# A nanobody against a DUF1871 protein

The nanobody covers a surface of helices and loops on a DUF1871 domain-containing protein from Bacteroidota, where acidic side chains and asparagines lie among hydrophobic ones.

Target sequence: MTFSEKKIYDAIDLILWEDWDPIGINDNENIRDEYQGYTPLIFRLKMQGADEVKISKYLFELAWENMGMTSDMEHCRFVAHKIFEI

Starting nanobody: EVQLVESGGRLVRTGGSLRLSCAASGFTVNDYRMGWFRQAPGKEREVVAAIFRGSSYTWHADFVKGRFTISRDNAKNTVYLQMNSLKPEDTAVYYCAALIIDSGGTLYNYWGQGTQVTVSS

All structures and binding outcomes here are computed, not measured in the lab. Numbering is sequential along each chain and follows no antibody scheme. Each step makes replacements in the running best, initially the starting nanobody, and these are carried forward only where stated.

## CDR3 and the target helices

I'd call Ile101 to Val with Leu107 to Val a predicted loser for binding. In the starting CDR3, both residues rest on target Gly37, and Leu107 also reaches target Tyr38 and Leu41. Two valines may cover this helix too thinly, but the variant has no reliable pose to check.

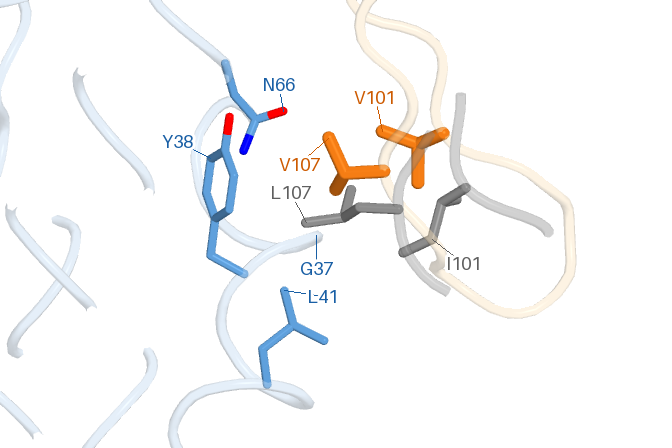
Ile101 to Val and Leu107 to Val near target Gly37, Tyr38 and Leu41, with old side chains gray, new ones orange and target residues blue. Throughout, dashed lines are the polar contacts of just the one model drawn; the text counts only contacts that most of the models share.

For Ser55 to Thr with Ile100 to Gly, we'd expect far stronger binding than the running best's, and both are carried forward. Position 55 in CDR2 only grazes the target either way. Ile100 has no steady contact, whereas the Gly100 backbone hydrogen-bonds to target Asn66, perhaps because losing the side chain lets it approach. Elsewhere, Arg33 and Phe52 gain target Ile23, while Leu107 leaves target Tyr38 and Leu41.

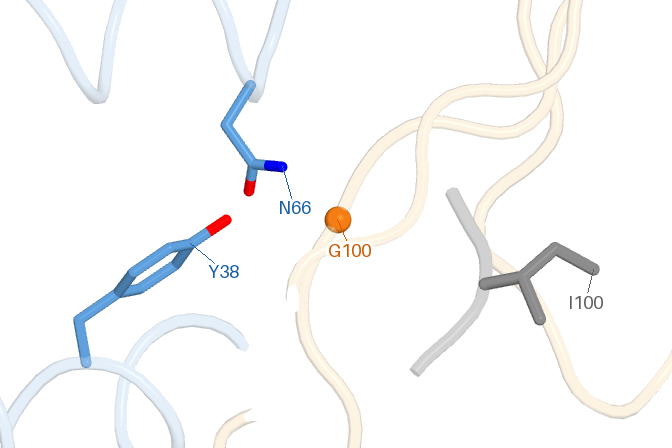
Ile100 to Gly near target Tyr38 and Asn66, with the old binder laid onto the new pose.

Trp59 to Met with Leu107 to His is predicted to lower affinity sharply. Trp59 contacts target Ile23 and Met69, and Leu107 now lies against target Asn66. The variant cannot be placed confidently, so the cause stays open.

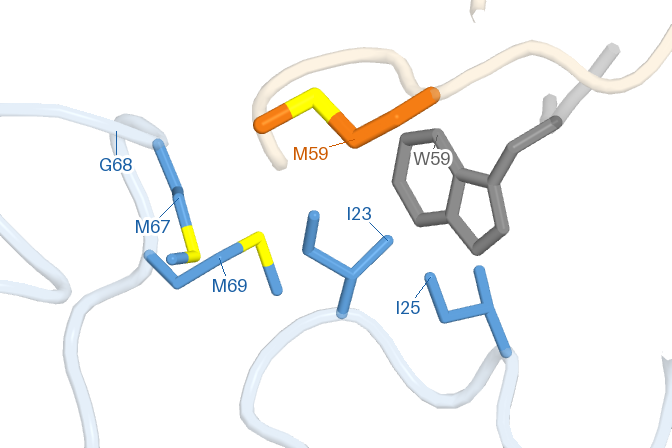
Trp59 to Met near target Ile23, Ile25 and Met69.

## The acidic patch and its neighboring loop

With Arg33 to Asn and Arg53 to Tyr in place, the binder is predicted to underperform the running best by a wide margin. Both arginines form salt bridges with target Glu34. No dependable pose emerges, but removing two positive charges opposite an acidic patch is a plausible cause.

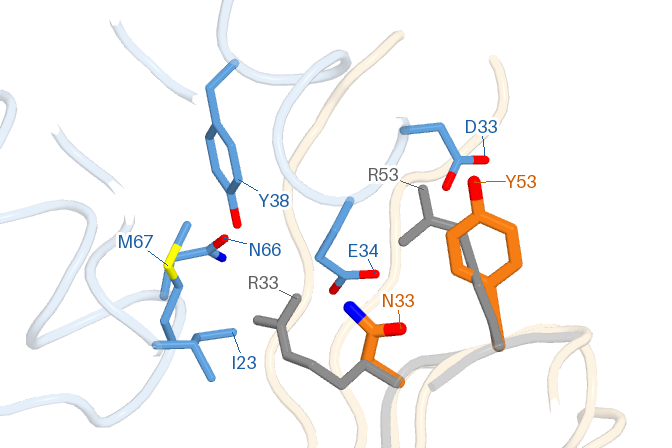
Arg33 to Asn and Arg53 to Tyr, laid onto the earlier pose near target Asp33 and Glu34.

On changing Phe52 to Tyr and Tyr57 to Trp, modelled binding deteriorates severely. Phe52 sits against target Ile23, Ile25, Ile31 and Glu34, while Tyr57 hydrogen-bonds to target Asn30. A hydroxyl may suit the isoleucines poorly, or tryptophan may crowd the loop, though the pose is too uncertain to tell.

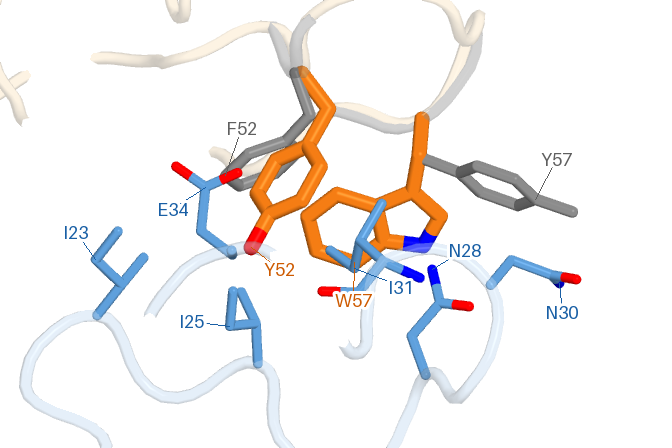
Phe52 to Tyr and Tyr57 to Trp, laid onto the earlier pose near target Ile25, Asn30 and Ile31.

## CDR3 and CDR1 around target Tyr38 and Asn66

Ile101 to Val with Gly105 to Asn is probably a neutral change in predicted binding. Valine keeps target Gly37 and Tyr38 but loses Leu41, and Asn105 meets target Pro40. Leu107 picks up target Tyr38, Leu41 and Leu62, which may compensate.

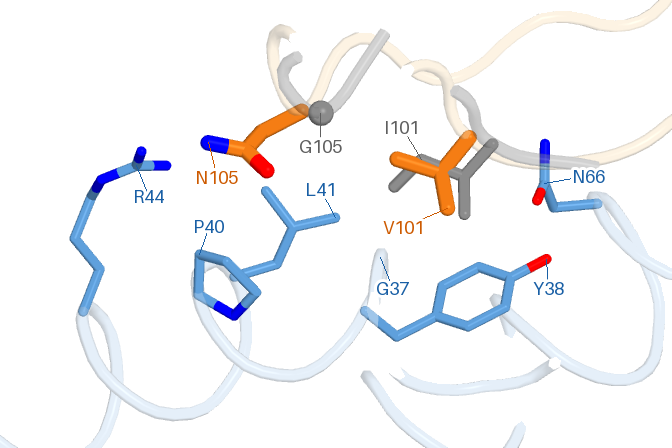
Ile101 to Val and Gly105 to Asn near target Gly37, Pro40 and Leu41.

I'd expect Leu99 to Pro with Gly100 to Ile to lose to the running best. Proline keeps target Asn66 but gives up Met67, and Ile100 lacks glycine's hydrogen bonds to target Asn66. This fits a role for those bonds, although proline may share the blame.

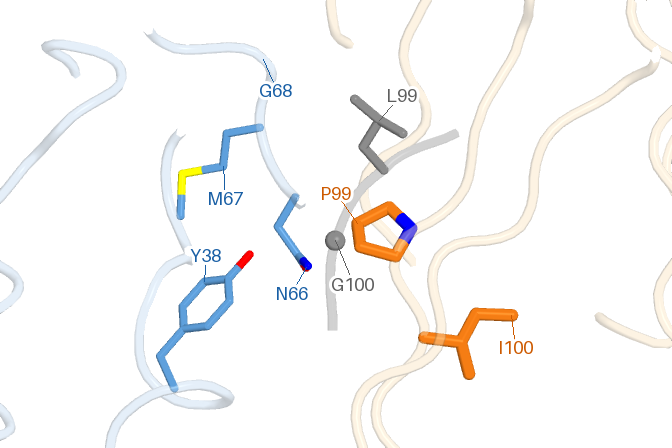
Leu99 to Pro and Gly100 to Ile near target Asn66 and Met67.

For Arg33 to Tyr with Leu99 to Gln, we'd expect far weaker binding. Tyrosine cannot reproduce the salt bridge to target Glu34, and glutamine puts a polar group where leucine meets target Met67. Either could matter, but there is no trustworthy pose to distinguish them.

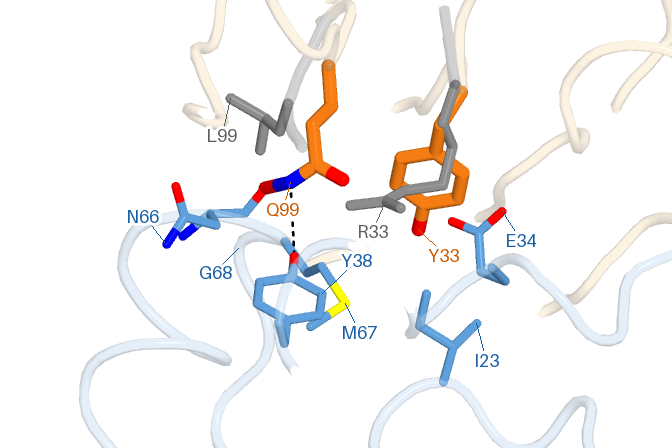
Arg33 to Tyr and Leu99 to Gln near target Glu34 and Met67.

## CDR2 and CDR3 across the site

Tyr57 to Glu with Trp59 to Met is predicted to enhance affinity, and both join the running best. Glu57 hydrogen-bonds to target Asn28 as well as Asn30, where tyrosine bonds only to the latter. Met59 still touches target Ile23, but loses the bond to its backbone and the contact with target Met69. A carboxylate accepting bonds from both amides may explain the gain, though neither replacement is tested alone.

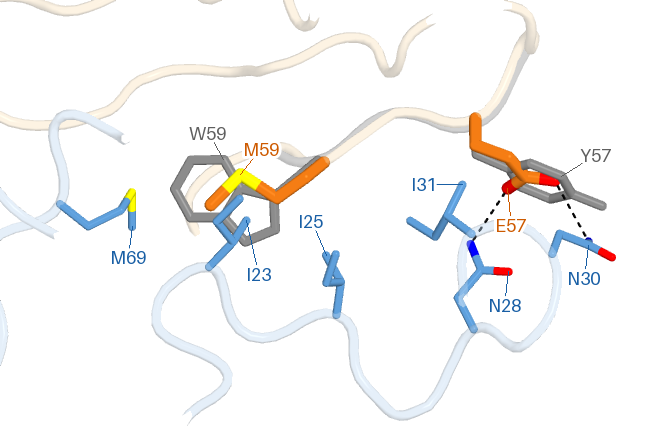
Tyr57 to Glu and Trp59 to Met near target Ile23, Asn28 and Asn30.

With Arg53 to Leu and Gly100 to Asn, the binder falls far below the running best in predicted binding. Asn100 keeps a hydrogen bond to target Asn66 but loses the backbone-to-backbone one, and Ile101 leaves target Leu41. Position 53 makes little contact either way, although its charge may count near the acidic patch.

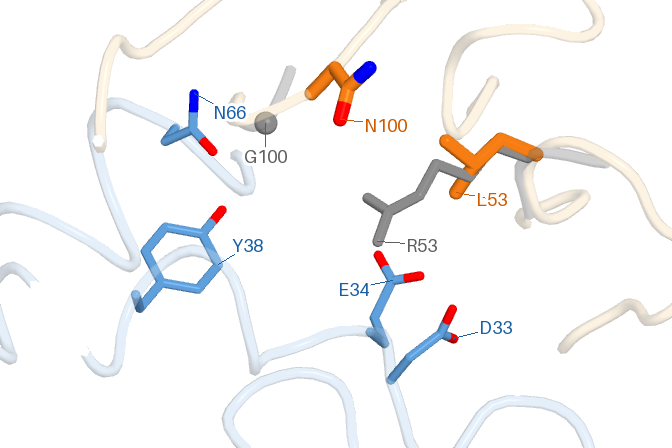
Arg53 to Leu and Gly100 to Asn near target Glu34 and Asn66.

After Glu57 to Asp and Ile101 to Val, computed binding holds about steady. The shorter acid keeps its bond to target Asn28 and loses Asn30, apparently at little cost. Leu107 again takes over target Leu41 from position 101, which may be why shortening both residues in the first step fares worse.

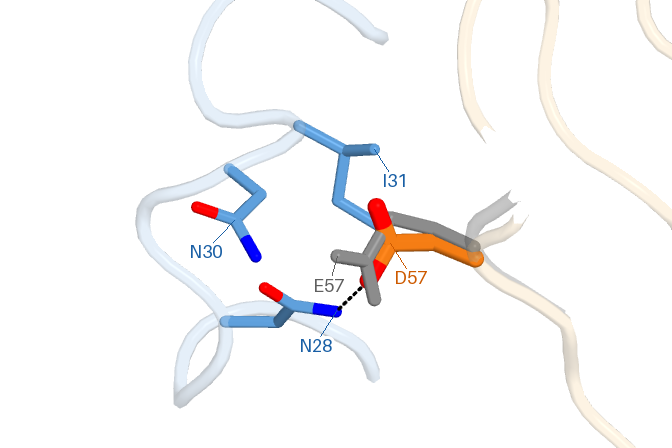
Glu57 to Asp near target Asn28, Asn30 and Ile31.

## Around target Glu65 and Asn66

Leu99 to Met with Asn109 to Arg probably makes a worse binder, as modelled. Met99 adds contact with target Asn66, and Arg109 trades a bond to the backbone of target Glu65 for a salt bridge. However, Gly100 loses its backbone pairing with target Asn66, which may outweigh these additions.

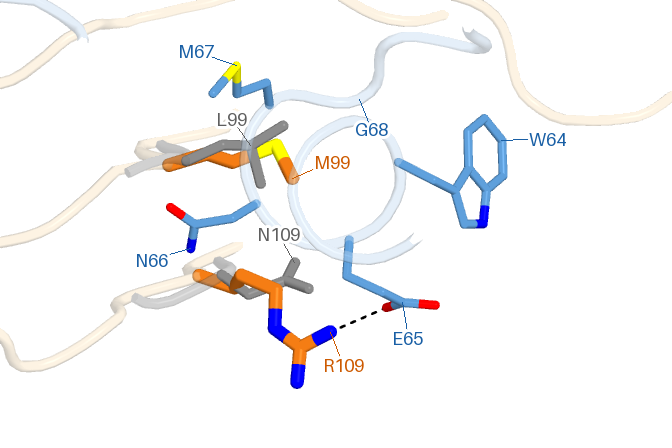
Leu99 to Met and Asn109 to Arg near target Glu65, Asn66 and Met67.

I'd call Arg33 to Trp with Leu107 to Ser a heavy loser in predicted binding. Tryptophan lies against target Ile23 and Met67 without arginine's bonds to target Glu34 and Asn66. Serine hydrogen-bonds to target Asn66 but gives up Tyr38 and Leu62. Gly100 and Tyr108 also each lose a bond to that asparagine, suggesting that the disruption spreads.

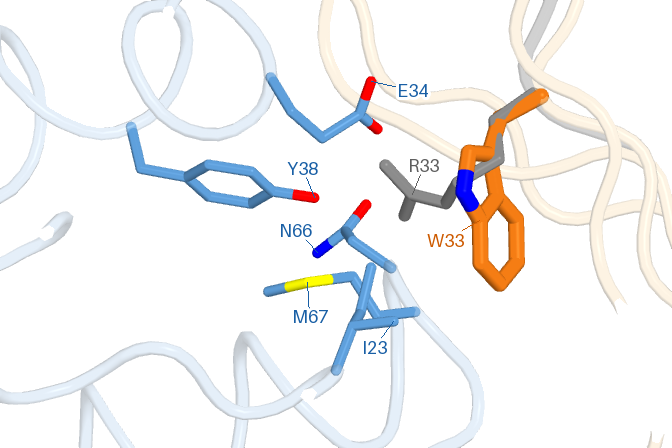
Arg33 to Trp near target Ile23, Glu34 and Met67.

For Ile101 to Tyr with Asn109 to Lys, we'd expect binding on par with the running best's. Tyr101 hydrogen-bonds to the backbone of target Asp33, Glu34 and Gly37, while Leu107 covers target Leu41. Lys109 swaps the backbone bond to target Glu65 for a salt bridge. The new polar contacts may only repay the cost of displacing water.

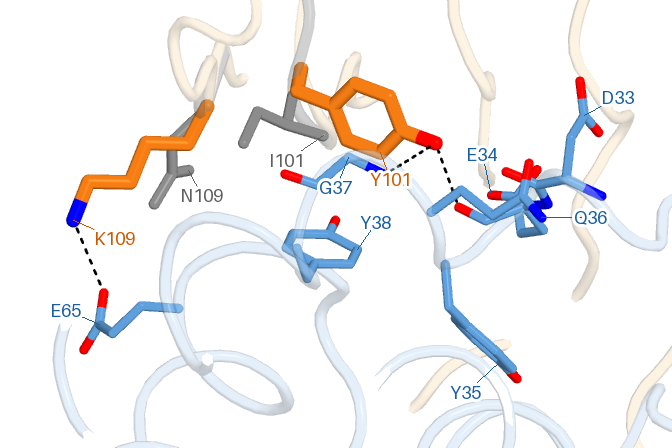
Ile101 to Tyr and Asn109 to Lys near target Asp33, Glu34, Gly37 and Glu65.

## Around target Glu34 and the isoleucines

Arg33 to Pro with Thr55 to Val is predicted to reduce affinity greatly. Thr55 merely brushes target Ile31, whereas Arg33 links target Ile23, Glu34 and Asn66. Proline is therefore the likelier cause, though the variant has no convincing pose.

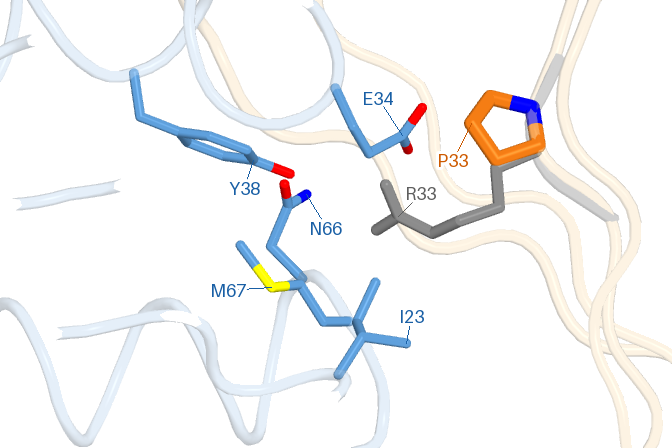
Arg33 to Pro, laid onto the earlier pose near target Ile23, Glu34 and Asn66.

With Gly100 to Asp and Ile101 to Val, the binder is expected to trail the running best badly, and its pose is unresolved. Val101 is tolerated in two other steps, so suspicion falls on aspartate, which adds bulk and charge where the backbone meets target Asn66.

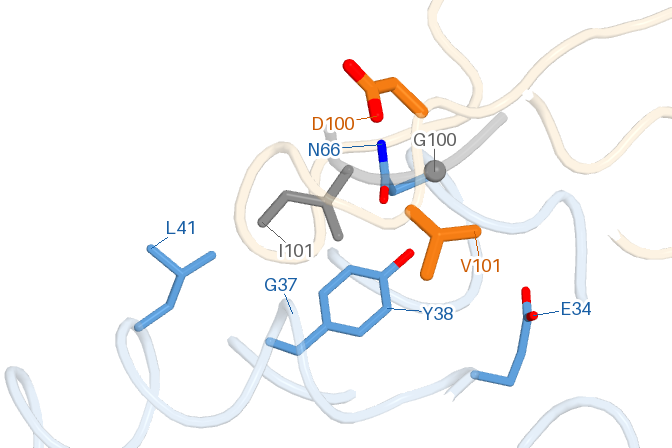
Gly100 to Asp and Ile101 to Val, laid onto the earlier pose near target Tyr38 and Asn66.

On changing Phe52 to Leu and Arg53 to Lys, modelled binding drops steeply. Leucine keeps target Ile31 and Glu34 but misses Ile23 and Ile25, and Lys53 finds no steady partner. Glu57 also loses target Asn30. The phenyl ring may be needed to span the isoleucines.

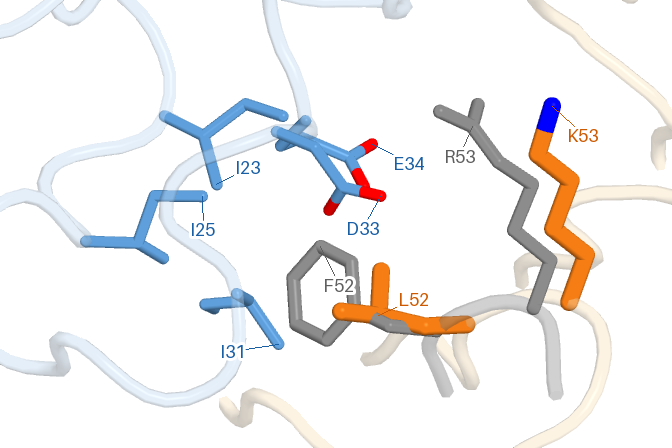
Phe52 to Leu and Arg53 to Lys near target Ile23, Ile25, Ile31 and Glu34.

Arg33 to Ser with Phe52 to Tyr probably gives a far worse binder, by prediction. Serine cannot form the salt bridge to target Glu34, and tyrosine brings a hydroxyl to a largely hydrophobic patch. Without a reliable pose, both explanations remain inferences.

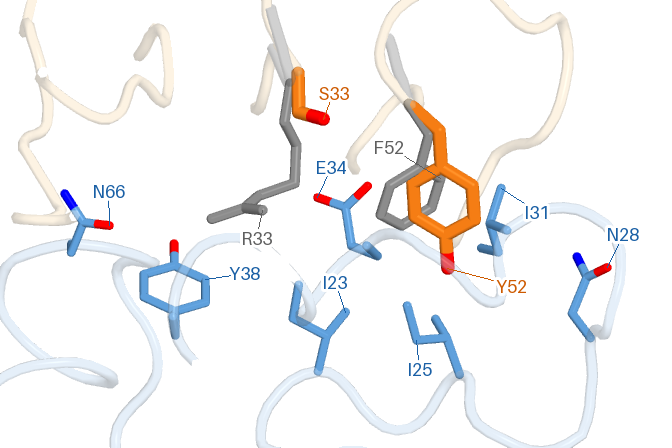
Arg33 to Ser and Phe52 to Tyr, laid onto the earlier pose near target Ile23, Ile25 and Glu34.

## The whole interface

The best design carries Ser55 to Thr, Tyr57 to Glu, Trp59 to Met and Ile100 to Gly. It is predicted to bind far better than the start, with a confidently modelled interface.

Final nanobody: EVQLVESGGRLVRTGGSLRLSCAASGFTVNDYRMGWFRQAPGKEREVVAAIFRGTSETMHADFVKGRFTISRDNAKNTVYLQMNSLKPEDTAVYYCAALGIDSGGTLYNYWGQGTQVTVSS

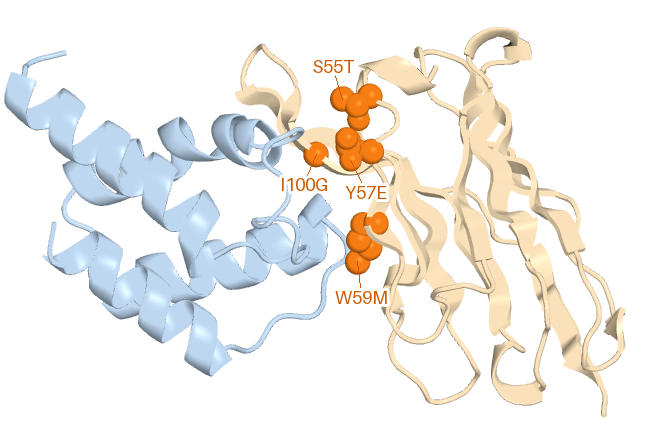
The final complex, with the target pale blue, the binder pale orange and side chains that differ from the start as orange spheres.

The predictions favor Arg33 opposite target Glu34, Phe52 across the target's isoleucines, and Gly100 with its backbone against target Asn66. They also favor an acid at 57 facing target Asn28, together with Met59, and hydrophobic Leu99 and Leu107 against the helices. Position 101 accommodates Ile, Val or Tyr when Leu107 is present, and a salt bridge from 109 brings no evident gain.

Because replacements come in pairs, individual preferences are inferred. Still, every variant that replaces Arg33, Phe52, Arg53, Leu99, Gly100 or Leu107 has weaker predicted binding. The predictions thus argue against removing arginine near the acidic patch, altering the phenyl ring at 52 or adding a side chain at 100.